# A minibinder against a phage tail assembly protein

The target was a phage tail assembly protein, or possibly one domain of it: MTDRIHYSLQYPYALGSGEMLNRVTLSRLKVSDIKAVRRLSENANDWDSLLIARMTGLIPEDIDSMDLVDYQQLQGHFRQFAGLDALAEGAASGAGAVGEMVPLAAE

The starting design was a three-helix minibinder of 67 residues: SMSREELKEEIRRLVREILKIAAKAGGPSAVNKQFIIIIMIFIDSKSLKEAIEKLKKRLEEVKAENQ

Modelled complex:
């Protein structure tokens, strides 16, 4: 599977740079991305938007201007990447967005 | 003692319960918040049993937060 997915915005908008954003390219997140956002903010309420910013390559200011419908689609893509079953399976399954997690011992 | 597969199934149950409460309480943003916390539990845990202990604690916290 490629490590990038393209998502066309339902509501394109102008970024702070003046550039028009019509489509975002989504990068799979790594364990390092999770650790980075934890270091960046102690507030768990901030982590969602920070991870979405890392996934899309957009700065937070530009995320804040996105239509809520499109933002919610990106939240869904995050959950798709992370994969619920991958968290439970450990090494035997490929992980979704956090595919670098090592298998845990039973004990 | 539980087998590895039984431990994985218990983890699936706990994760689903946490996310179910989150979805009911606050929709996609609440679900994503809890999903991220769960990922961090796995990153911080050294074993499936340790992860289960933390997930049980998290479930009780989410229940308390939404009652």
């Amino acid at each position: 599977m490629t490590d990038r997915i393209h998502y066309s915005l339902q509501y394109p908008y102008a970024l702070g740079s003046g550039e028009m954003l019509n489509r975002v390219t989504l990068s799979r997140l790594k364990v390092s991305d999770i650790k980075a956002v934890r270091r960046l903010s102690e507030n768990a309420n901030d982590w969602d938007s920070l991870l979405i910013a890392r996934m899309t390559g957009l700065i937070p200011e530009d995320i804040d201007s996105m239509d809520l419908v499109d933002y919610q689609q990106l939240q869904g893509h995050f959950r798709q990447f992370a994969g619920l079953d991958a968290l439970a399976e450990g090494a035997a399954s490929g992980a979704g967005a956090v595919g670098e997690m090592v298998p845990l011992a039973a004990e | 003692s539980m087998s590895r597969e039984e431990l994985k199934e218990e983890i699936r149950r706990l994760v689903r319960e946490i996310l179910k409460i989150a979805a009911k309480a606050g929709g996609p943003s609440a679900v994503n918040k809890q999903f991220i916390i769960i990922i961090m539990i796995f990153i911080d845990s050294k074993s499936l049993k340790e992860a289960i202990e933390k997930l049980k604690k998290r479930l009780e916290e989410v229940k308390a937060e939404n009652q």

The site had a hydrophobic floor, formed by the target's I34, W47, L51, F78, L84 and L87, with its polar R38, N45, D48, Q75 and R79 around the edge. The binder laid helix 2 across this floor, with helix 1 alongside, while the start of helix 3 met the target's C-terminal tail at L104 to E107. All structures and binding outcomes here were computed, not measured.

## Helix 2 and the hydrophobic floor

The first candidate combined L19W in helix 1 with F35V in helix 2, and the modelled interface held about level. F35 had covered a patch of the target from F78 to L87, whereas valine reached only F78. Tryptophan, replacing a leucine that grazed the target's L84, spread over R79, L84 and L87. One side chain may have filled in for the other. The starting design remained the running best.

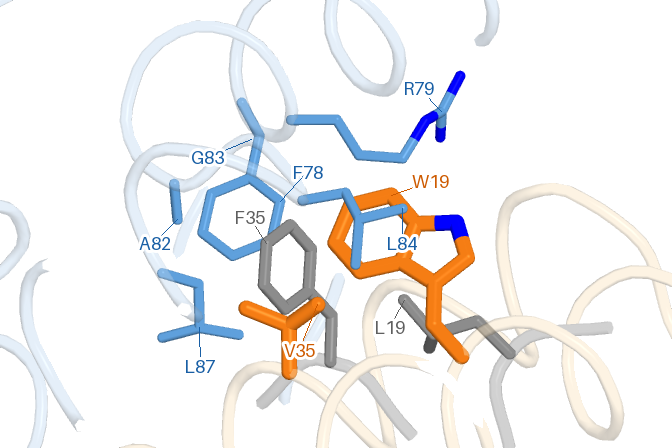
F35V and L19W near the target's F78, R79, L84 and L87, with old side chains in gray, new ones in orange and target residues in blue. Only one of the repeated predictions is pictured each time, with dashes for its possible hydrogen bonds; some don't hold up in repeat predictions, and the text doesn't count them.

P28F with I43R, both in helix 2, brought a large predicted loss. P28 had only brushed the target's Q75 and R79, while I43 had rested on its V31 and I34. The candidate could not be placed reliably, so its contacts were unknown, but a charge on that nonpolar patch was a plausible liability.

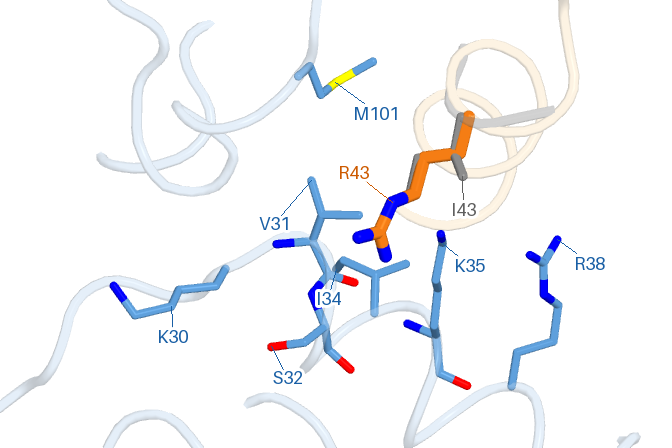
I43R, laid onto the earlier design's pose, near the target's V31, I34, K35 and R38.

S29Q and I39A, also in helix 2, underperformed in silico. S29 had hydrogen-bonded to the target's Q75, and I39 had sat among its I34, L87 and V98. Again the binding geometry was uncertain, though alanine would be expected to leave a hollow in that hydrophobic cluster.

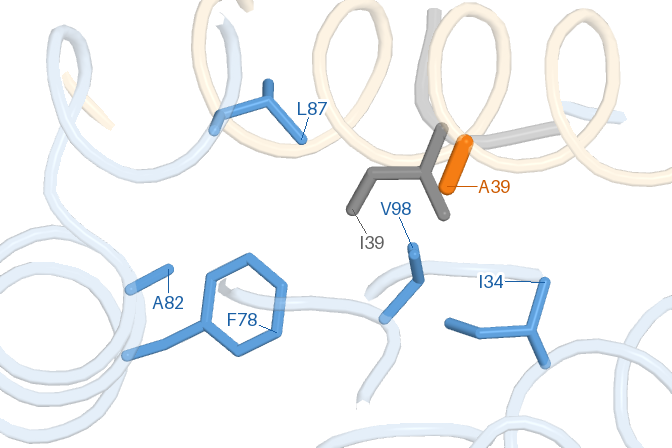
I39A among the target's I34, F78, L87 and V98.

With L19F and N32R, the modelled interface deteriorated sharply, and no dependable arrangement emerged. L19 had been marginal, but N32 in helix 2 had hydrogen-bonded to both D48 and R79 of the target. Arginine might suit the acid, yet it is long and would bring a positive charge close to R79.

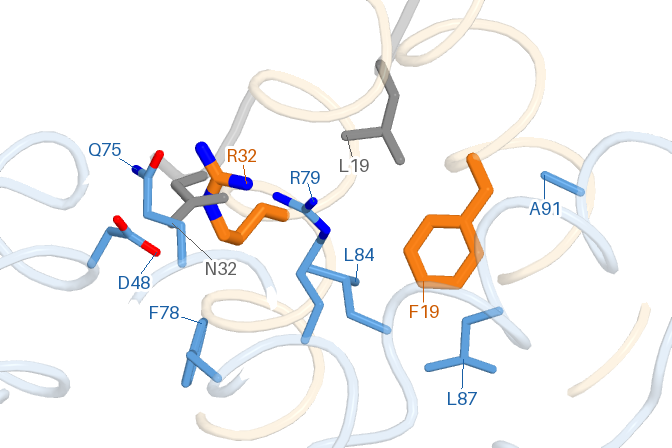
N32R and L19F near the target's D48, Q75, R79 and L84.

Next came R16S in helix 1 with N32H, a large predicted gain. Histidine kept the hydrogen bonds to the target's D48 and R79 and lay against Q75 and F78; its compact ring can both donate and accept. Serine gave up arginine's faint touch on the target's L84. The binder shifted, bringing I39 onto the target's F78 and M40 onto V37, while R12 lost its salt bridge to E89. Neither mutation could be credited alone, and both entered the running best.

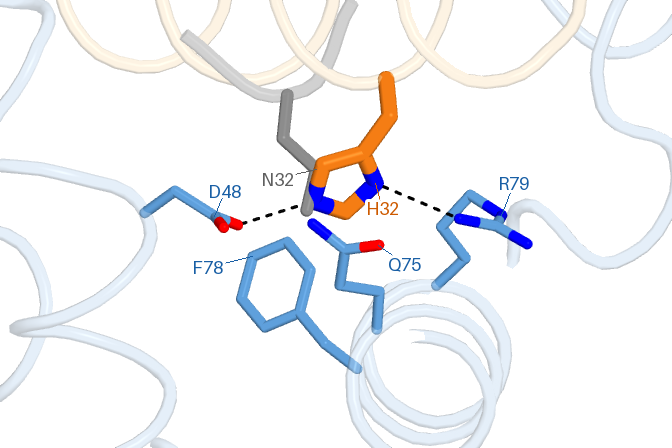
N32H beside the target's D48, Q75, F78 and R79.

R4V in helix 1 and D44W at the end of helix 2 made the modelled interface deteriorate. R4 had hydrogen-bonded to the backbone of the target's L104, which a valine side chain cannot do. Tryptophan lay across the target's I34, K35 and R38 but gave up aspartate's salt bridge to R38. The added surface apparently did not repay the lost polar bonds.

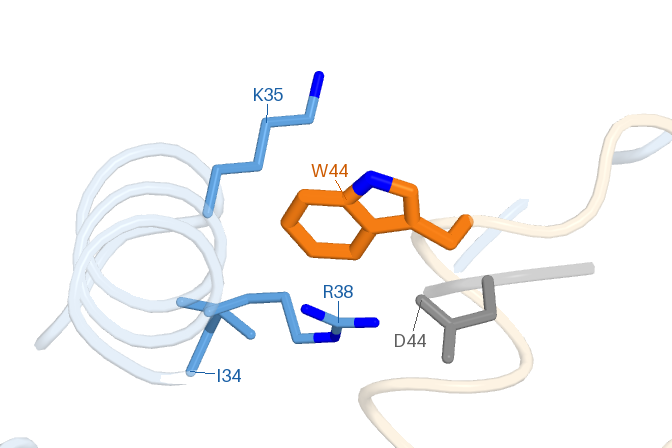
D44W against the target's I34, K35 and R38.

F35L, on its own, outperformed the running best in silico. Phenylalanine had been lying against the target's R79, A82 and L84, whereas leucine settled on L84, L87 and A88, a wholly aliphatic patch. In helix 1, R12 gained a hydrogen bond to the backbone of the target's A91 and contacts with G94 and V98. The smaller side chain may have let the two proteins fit together better here, and it was carried forward.

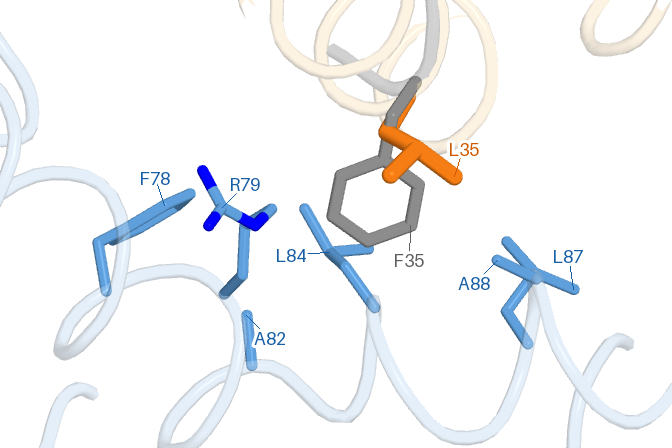
F35L near the target's R79, A82, L84, L87 and A88.

## Helix 3 and the target's tail

L48I, near the start of helix 3, produced a predicted loss. Leucine had nestled among the target's V102, L104, A105 and A106, with a backbone-to-backbone hydrogen bond to A105. Isoleucine only skimmed A106, the binder shifted, and R12 lost its hold on the target's A91 and G94. Since the two residues are isomers, shape was the likely cause: isoleucine branches closer to the backbone.

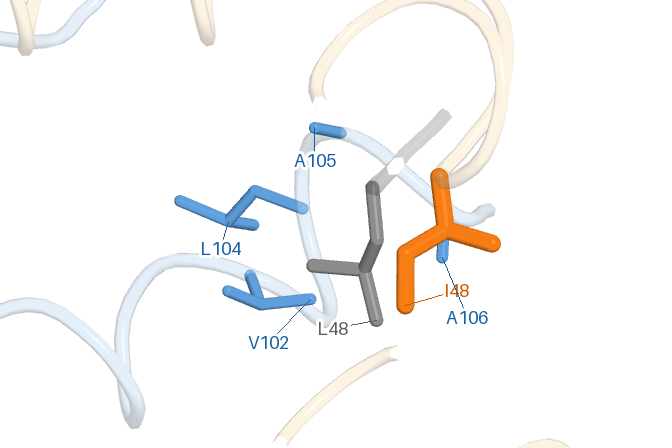
L48I beside the target's V102, L104, A105 and A106.

L48Y at the same position underperformed by a wide margin in silico. Tyrosine reached the target's V102, P103 and A106, but the L104 contact and the backbone bond to A105 were gone. The binder moved, and R12 again left the target's A91. Both replacements suggested that leucine's shape helped align the tail for backbone pairing.

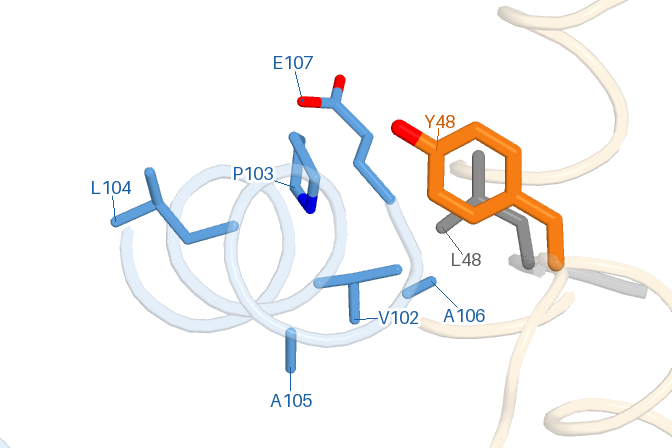
L48Y along the target's tail from V102 to E107.

## The polar rim and the flanks of helix 2

The modelled interface deteriorated badly with I38Q and D44G in helix 2. Position 38 merely exchanged a glancing contact with the target's L87 for one with M101. Glycine removed the salt bridge to the target's R38 and offered nothing in return, and it also tends to loosen helices. The R12 bond to the target's A91 disappeared too.

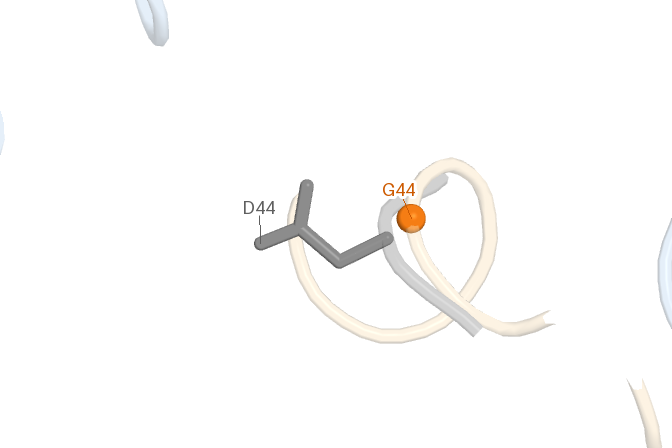
D44G, with the old binder laid onto the new pose and no target residue close enough to be drawn.

I37F in helix 2, together with K46W in the following loop, gave a large predicted loss. Phenylalanine kept isoleucine's contact with the target's A44 and added W47, while position 46 stayed at the fringe of the tail. Those local contacts did not explain the result, although the binder shifted and R12 came away from the target's A91 and G94.

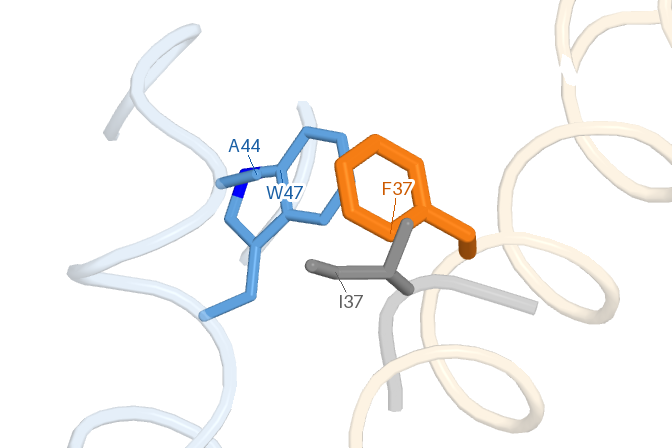
I37F next to the target's A44 and W47.

L35H and K49Y underperformed in silico. Histidine hydrogen-bonded to the backbone of the target's A82 and touched R79 and L84, but abandoned L87 and A88. In helix 3, K49 had made a salt bridge to the target's E107 and a backbone bond to A106; tyrosine made no lasting contact. The binder shifted, and either the thinner hydrophobic cover or the released tail could have been responsible.

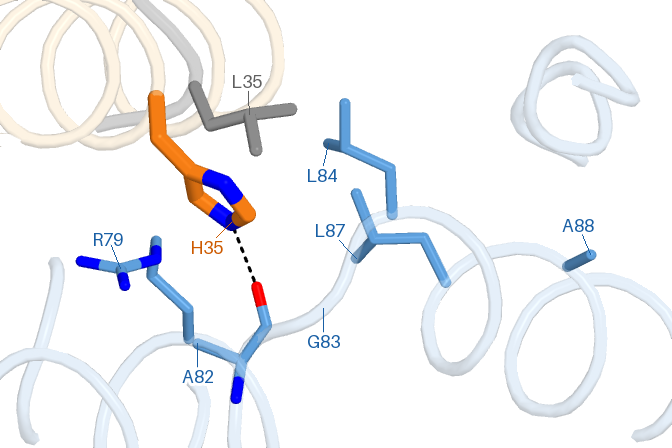
L35H near the target's R79, A82, L84 and L87.

L35M alone led to a predicted loss. Methionine still reached the target's L84 and L87 but missed A88, and R12 lost the contacts that had arrived with leucine. Being hydrophobic was apparently not enough here, and a flexible, unbranched chain may have seated the patch less precisely.

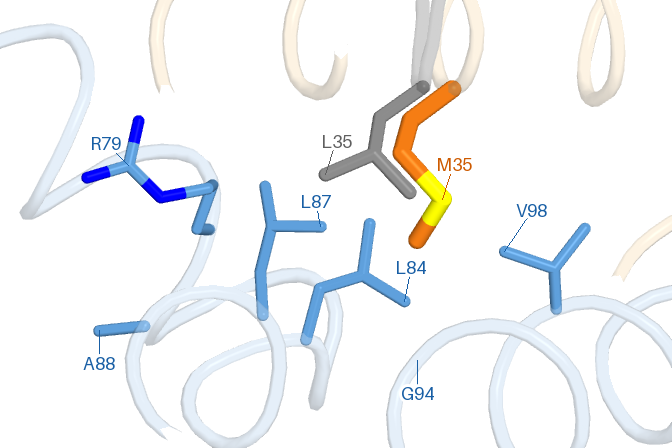
L35M near the target's L84, L87 and A88.

Pairing E9K in helix 1 with H32M caused the modelled interface to deteriorate steeply. Position 9 had no steady contact before or after. Methionine reached toward the target's L51, I52 and F78 but forfeited the hydrogen bonds to D48 and R79, and the binder shifted. Leaving those charged groups without their partner was the likelier cost, though the mutations were not separated.

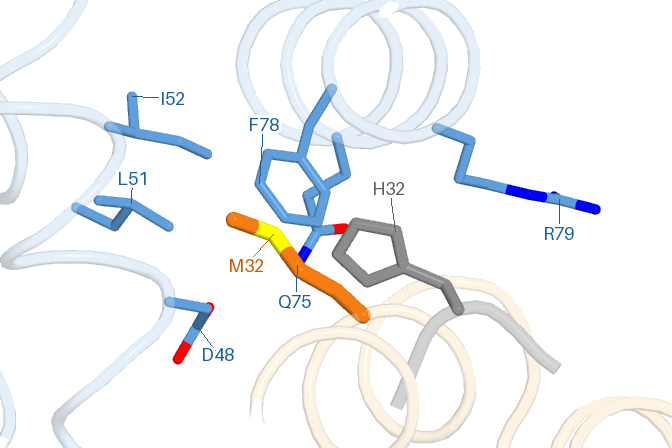
H32M among the target's D48, L51, I52, F78 and R79.

K33T with I37F, both in helix 2, registered a predicted loss. Threonine, much shorter than lysine, dropped the hydrogen bond to the target's N45. Phenylalanine again added the target's W47, and R12 slid from A91 and G94 toward A95 and G96. The aromatic contact had not delivered a gain in either pairing.

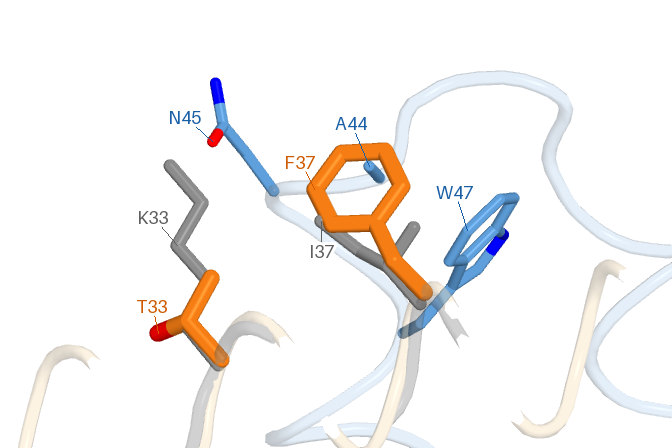
I37F and K33T beside the target's A44, N45 and W47.

## Helix 1 and the neighbouring contacts

With V15I in helix 1 and I39L in helix 2, the modelled interface improved. Isoleucine kept valine's contact with the target's A91 and extended to L87. Leucine retained the target's I34 and L84 and added F78. These modest changes seemed to fill the floor more completely while sparing the R12 bond. Their shares were unknown, and both joined the running best.

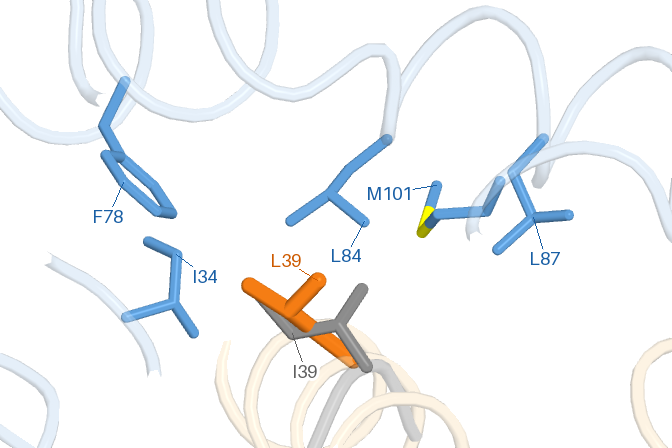
I39L among the target's I34, F78, L84 and L87.

R4H with L35V fell to a large predicted loss. Histidine did not maintain arginine's bond to the backbone of the target's L104. Valine kept the target's L84 but lost A88, and R12 let go of A91. Valine had been tolerated earlier alongside W19, but here no bulky neighbour was added to make up for its short reach.

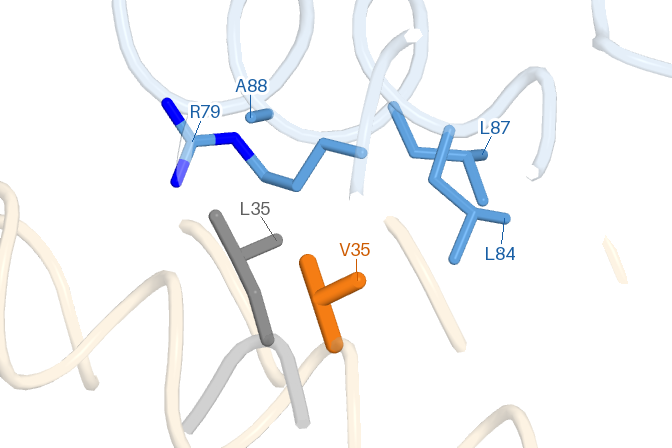
L35V near the target's L84, L87 and A88.

S47Q, in the loop before helix 3, underperformed severely in silico. Serine had rested against the target's E107, and the mutant's placement was too uncertain to read new contacts. Serine often caps the start of a helix, so glutamine may have disturbed the segment that held the tail.

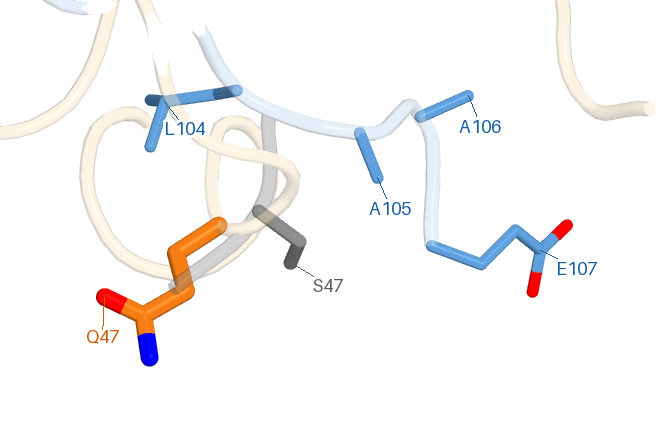
S47Q, laid onto the earlier design's pose, beside the target's L104 to E107.

I15F and I38V resulted in a predicted loss. Phenylalanine added the target's A88 and V98 to the L87 and A91 that isoleucine had covered, while valine lost a faint touch on L87. The contacts offered no clear explanation; the ring may have been too bulky, or the binder's own core may have suffered.

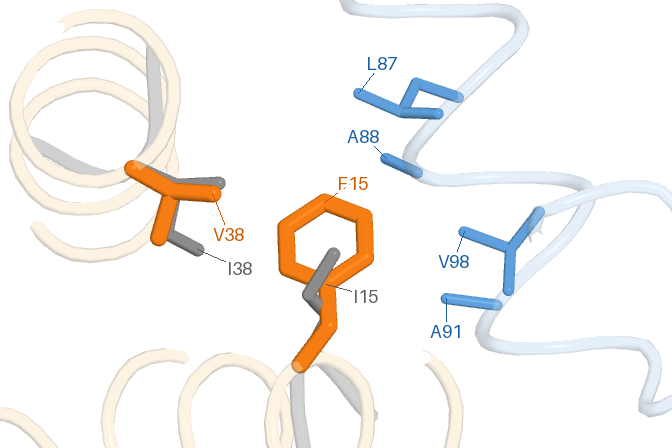
I15F and I38V near the target's L87, A88, A91 and V98.

## What this target wants from a binder

The overall best design carried V15I, R16S, N32H, F35L and I39L. It far outperformed the start in silico, with a confidently modelled interface: SMSREELKEEIRRLISEILKIAAKAGGPSAVHKQLIIILMIFIDSKSLKEAIEKLKKRLEEVKAENQ

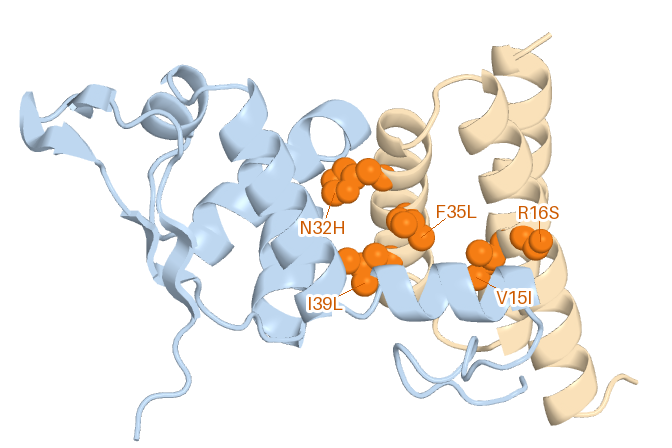
The whole final complex, with the target in pale blue, the binder in pale orange and the side chains that differ from the start as orange spheres.

The predictions favor medium-sized aliphatic side chains over the target's hydrophobic floor. On the binder, these were I15, L35, I36, L39, M40 and I43, which together covered the target's I34, W47, L51, F78, L84, L87, A88 and A91. The evidence was cleanest at position 35, where leucine outperformed both phenylalanine and methionine in single mutations.

Around the rim, they favor specific polar partners: a compact donor and acceptor such as H32 for the target's D48 and R79, K33 for its N45, D44 for its R38, and R12 reaching the backbone of its A91. The R12 bond vanished in many losing candidates, though it may have been a sign of good seating rather than its cause. At the tail, the models prefer the binder's S47 and L48, with K49 and R4 supplying bonds to the target's A106, E107 and L104.

The predictions argue against reshaping binder positions 47 and 48. More tentatively, since these mutations came in pairs, they discourage placing charge on the hydrophobic floor, trading polar bonds for bulk, and adding aromatic rings simply to touch more of the target.